# Designing a minibinder for an NmrA-like protein

A tryptophan on one of the target's helices is the landmark of this site, which also includes phenylalanines, polar loops and arginines. The target is an NmrA-like domain-containing protein, possibly a single domain of it, and the binder is a helical miniprotein of 67 residues.

Target sequence: MIQKNVYAVVGASGQTGSVVARTLLAGGHAVRVVLRQESTVESWRDLGADIALADVGDVAAITEAFQGCAGAYLLNPPAYQDADLFARAHHAHAAMVAAVRSAKVHRIVALSSVGGQHAQGTGNIQTTYDFEQQLKALDGEFDVAVLRAANFMENWMWFVAPVKAHGVLPSLFQPASMAFPSVSVLDIGRTAASLLTDGVPGRRVVELHGPADSSPVDAAQVLAALLGRPVEVSEPARDTWADSFVANGFSARSSQAFCEMFDGFNSGHIAFEGTHETRRGTVGLSDALAASLPSLASSGNTDKRH

Starting binder: MILFILFFIFQTLDADELAEIKNLEDLLDYLEEQFGIDPDDLSEEDREFLEDFLDDFRAYYDNIFRR

All structures and binding outcomes here are model predictions, with no assay behind them. Each variant is compared with its parent, the best design up to that point.

## M1V

What happens when valine replaces the binder's first residue? Predicted binding is weaker, and the model no longer places the binder reliably. Met1 only grazes target Ser244 in the parent, so its contacts do not explain the loss. Met1 stays.

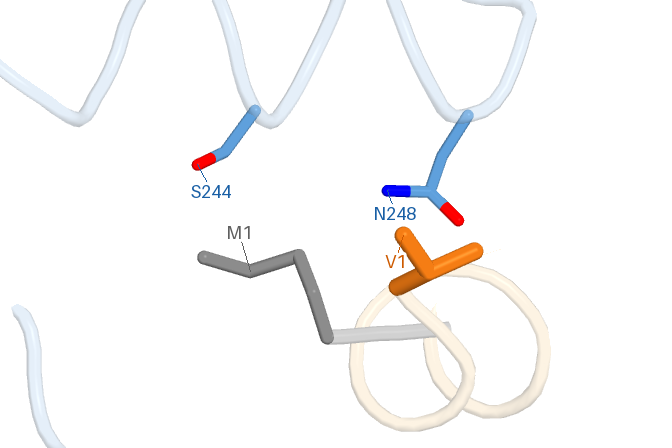
M1V is shown near target Ser244 and Asn248, with the old side chain gray, the new one orange and target residues blue, as in all close-ups. Each close-up shows one of several predicted models, with close polar atoms joined by dashes; only those that persist from model to model count as bonds in the text.

## I5L

Does it matter which isomer occupies position 5, in the binder's first helix? Here the substitution is predicted to be harmless, with no real gain. Ile5 lies against target Ser244, Phe245 and Asn248. Leu5 keeps only Asn248 but adds a backbone hydrogen bond to it, while binder Phe8 loses target Phe245 and Phe262. The gains and losses may cancel, and the parent is unchanged.

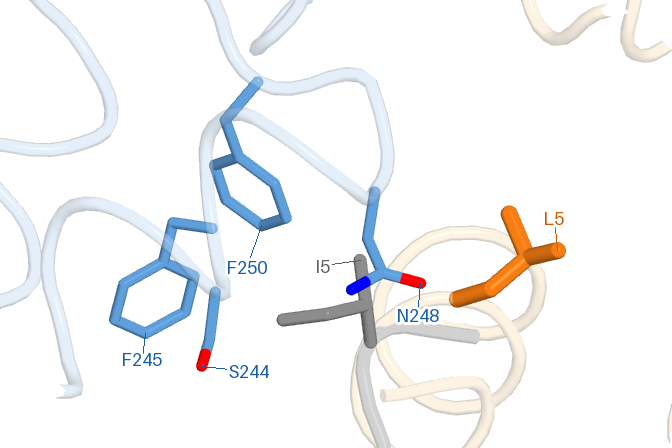
I5L is shown with target Ser244, Phe245, Asn248 and Phe250.

## F10W

How does a larger ring fare further along that helix? F10W is predicted to strengthen binding. Phe10 hardly reaches target Trp158, whereas Trp10 rests against Glu154, Asn155, Met157 and Trp158 and hydrogen-bonds to Asn155. The indole offers more surface and an NH donor that phenylalanine lacks, which probably suits this partly polar patch. The variant becomes the parent.

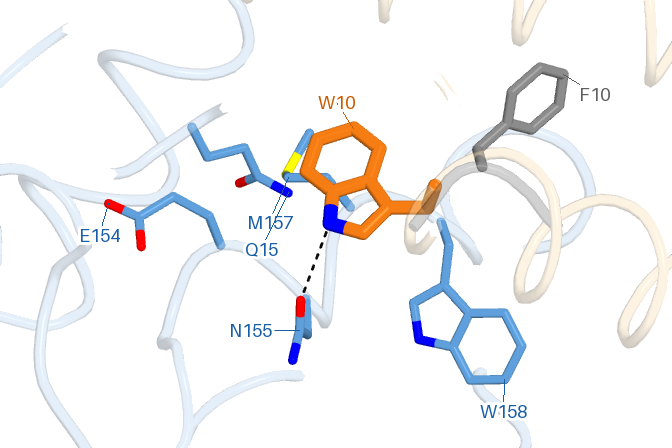
F10W is shown with target Gln15, Glu154, Asn155, Met157 and Trp158.

## A15E

What does glutamate do at the start of the binder's second helix? It brings a large predicted loss and leaves the binder without a dependable pose. Ala15 sits against target Ser13, and their backbones share a hydrogen bond. Such a close approach probably leaves little room for a long, charged side chain. Alanine is retained.

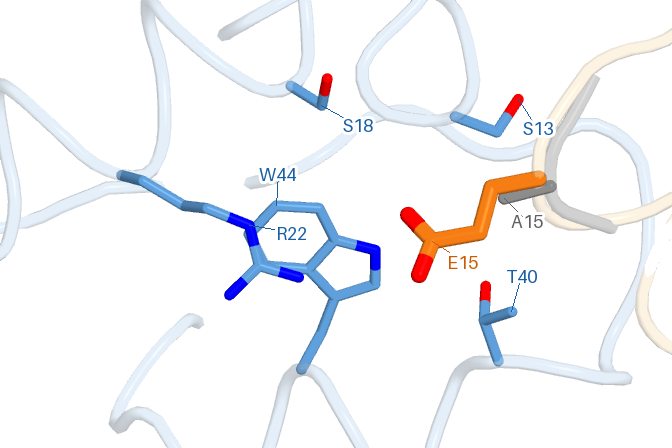
A15E is shown with target Ser13, Ser18, Arg22, Thr40 and Trp44.

## F53L

What is the effect of leucine at position 53, in the fourth helix? Predicted binding is far weaker, and the model cannot settle on a complex. Phe53 leans on target Trp158. Leucine is also hydrophobic but lacks the broad, flat ring, which may be needed to cover the tryptophan or support the binder's own fold. Phe53 stays.

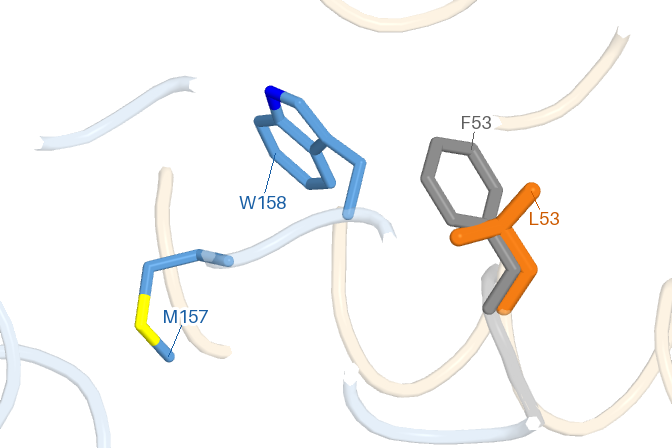
F53L is shown with target Met157 and Trp158.

## F7V

What follows from putting valine at position 7 of the first helix? F7V is predicted to be harmful. Phe7 nestles among target Trp158, Phe245, Phe250 and Phe258. Val7 touches Trp158 and Phe159 but loses the rest of that cluster, suggesting that it is too short to fill the aromatic pocket. The parent keeps Phe7.

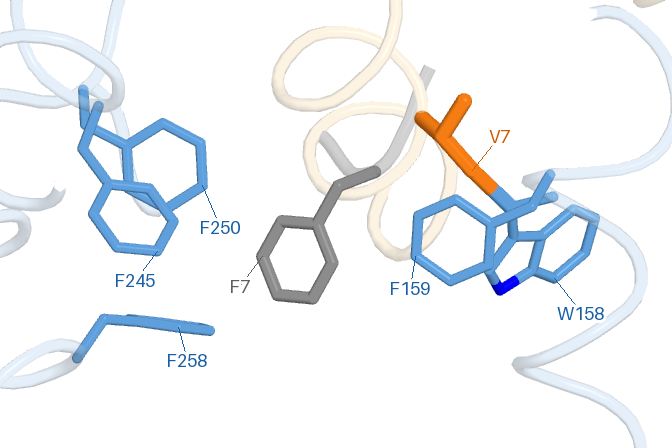
F7V is shown with target Trp158, Phe159, Phe245, Phe250 and Phe258.

## M1T+Q11A

How do threonine at the N-terminus and alanine in the first helix perform together? The variant is inferior by the score. Thr1 forms a backbone hydrogen bond to target Asn248, which Met1 only brushes. Ala11 still touches target Tyr80 but cannot make Gln11's hydrogen bond to Asn155. That missing bond could matter, but valine at position 1 is unfavorable by itself, so either substitution may be responsible. Neither is kept.

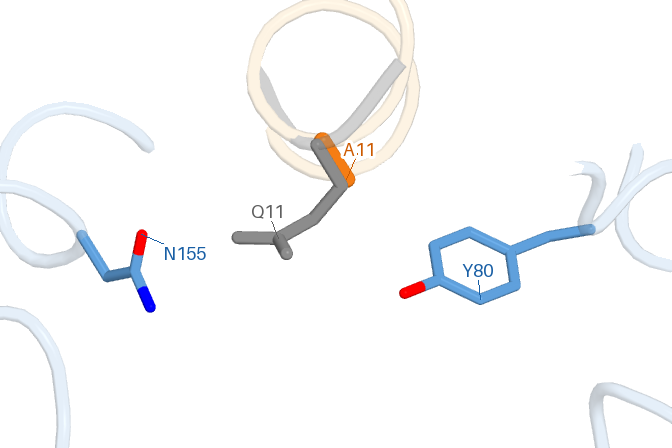
Q11A is shown with target Tyr80 and Asn155.

## E17R+Y60W

What comes of a charge reversal in the second helix plus a larger ring in the fourth? The pair is predicted to weaken binding. Glu17 lies at the fringe of target Arg36 and Gln37, and Arg17 puts a positive charge close to Arg36. Tyr60 hydrogen-bonds to target Gln15 and also contacts Glu154 and Ser292, while Trp60 merely rests against Gln15, and the binder's pose shifts. Repulsion and a poorer ring fit are both plausible causes, and this variant cannot separate them. Both substitutions are dropped.

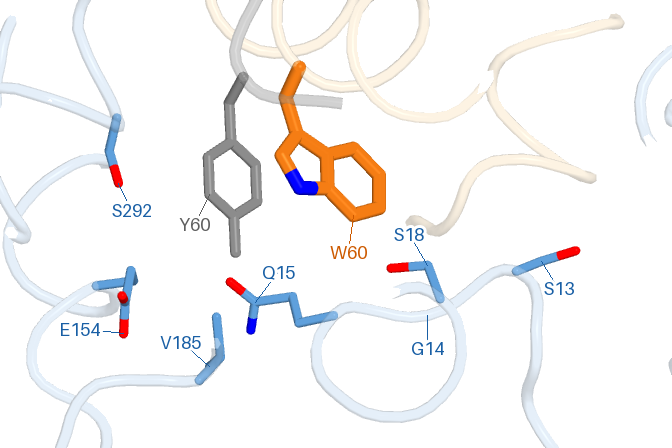
Y60W is shown with target Ser13, Gly14, Gln15, Ser18, Glu154, Val185 and Ser292.

## I5L with Trp10 present

How does leucine at position 5 fare in the current parent? This time it is predicted to be helpful. Ile5 now touches only target Asn248. Leu5 preserves that contact and adds a backbone hydrogen bond, and binder Phe8 gains target Gly249. Unlike before, Ile5 has no Ser244 or Phe245 contact to give up, which may explain the different result. Leu5 is carried forward.

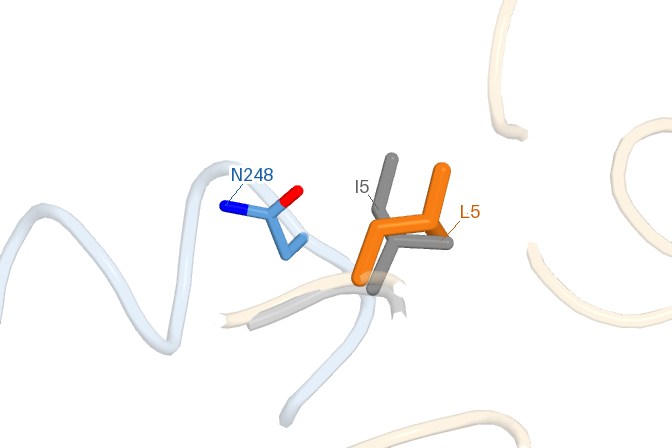
I5L is shown with target Asn248.

## F35S

What does serine do at position 35, in the third helix? The result is a predicted loss. Phe35 lies against target Gln81, whereas Ser35 only skims Asn248 and Gly249. Binder Phe8 and Gln34 pick up contacts with Gln81, but Leu5 loses its hydrogen bond to Asn248. The ring's bulk may help hold this edge of the interface in position, and it stays.

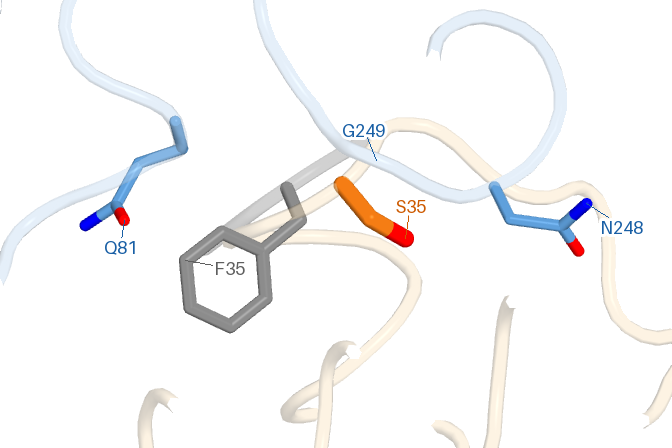
F35S is shown with target Gln81, Asn248 and Gly249.

## R66N

What changes with asparagine near the binder's C-terminus? Predicted binding is about the same. Arg66 hydrogen-bonds to target Arg22 through its backbone, while Asn66 makes only glancing contact. This peripheral interaction seems to count for little, and the parent stands.

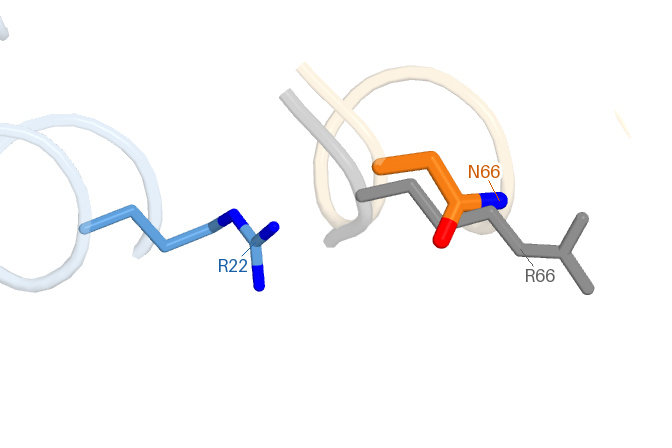
R66N is shown with target Arg22.

## L5E

How does a charged residue fare at position 5? L5E is predicted to weaken binding severely, with no trustworthy placement of the binder. Leu5 contacts and hydrogen-bonds to target Asn248. Although that partner is polar, both isoleucine and leucine work here, so the position probably needs a hydrophobic side chain, for the interface or for the fold. Leu5 remains.

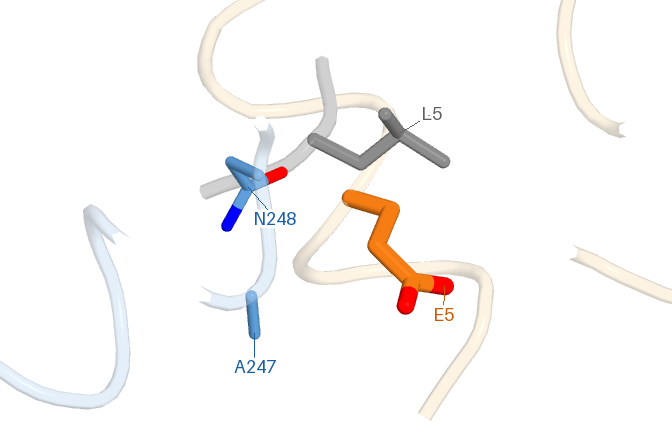
L5E is shown with target Ala247 and Asn248.

## A59E+I64L

What do glutamate and leucine do together in the fourth helix? The variant is superior by the score. Ala59 has no lasting target contact, but Glu59 reaches Leu293, Pro294 and Ser295 and hydrogen-bonds to the side chain and backbone of Ser295. Leu64 keeps Ile64's backbone hydrogen bond to target Arg22 and adds contact with Gln15 and Val19. Both plausibly extend the interface, though their shares are unknown. Both enter the parent.

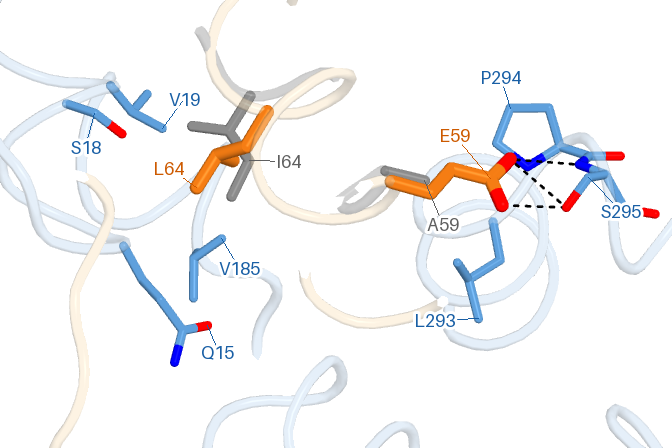
A59E and I64L are shown with target Gln15, Ser18, Val19, Val185, Leu293, Pro294 and Ser295.

## F4P+D16E

What results from proline in the first helix and a longer acid in the second? Predicted binding is stronger. Pro4 retains Phe4's contacts with target Ser244, Phe245 and Asn248 but loses Leu172. Proline is often tolerated in a helix's first turn, where its missing NH costs little.

Asp16 hydrogen-bonds to target Ser39 and Thr40. Glu16 keeps the backbone bond to Ser39 and gives up Thr40, instead forming a salt bridge with Arg36 and hydrogen bonds to the backbones of Arg36 and Gln37. Its extra reach may suit this loop, but neither substitution is tested alone. Both are kept.

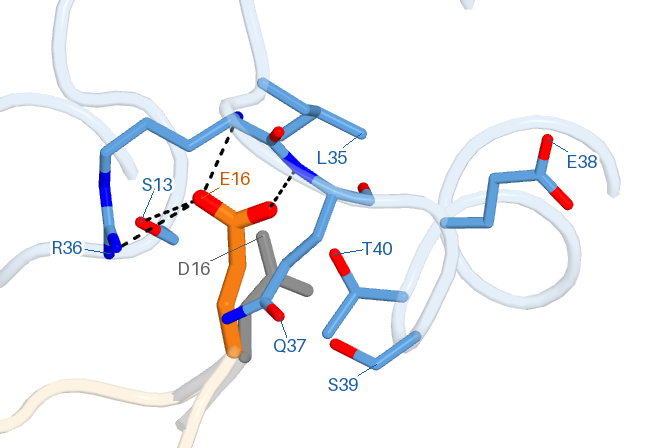
D16E is shown with target Ser13, Leu35, Arg36, Gln37, Glu38, Ser39 and Thr40.

## The resulting design

The best design carries F4P+I5L+F10W+D16E+A59E+I64L. Its predicted binding is far stronger than that of the starting binder, and its interface is modelled with confidence.

Final binder: MILPLLFFIWQTLDAEELAEIKNLEDLLDYLEEQFGIDPDDLSEEDREFLEDFLDDFREYYDNLFRR

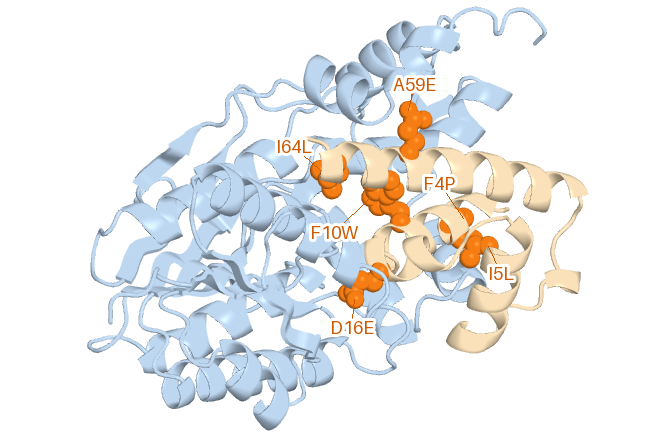
The whole final complex is shown with the target pale blue, the binder pale orange and side chains that differ from the start as orange spheres.

## What this target wants

The predictions favor aromatic side chains around target Trp158: binder Phe7 in the pocket lined by Phe245, Phe250 and Phe258, Phe53 against the tryptophan itself, and Trp10 reaching Asn155. They also favor hydrophobic Leu5 beside target Asn248, bulky Phe35 at Gln81 and small Ala15 at Ser13.

Evidence from paired substitutions is less certain. It supports acids at binder positions 16 and 17 near target Arg36 and, in the fourth helix, Glu59 at target Ser295, with Tyr60 and Leu64 at Gln15. Binder position 66 appears tolerant.

The predictions argue against shrinking binder Phe7, Phe35 or Phe53, placing glutamate at position 5 or 15, and replacing Met1 with valine. More tentatively, they discourage a positive charge beside target Arg36.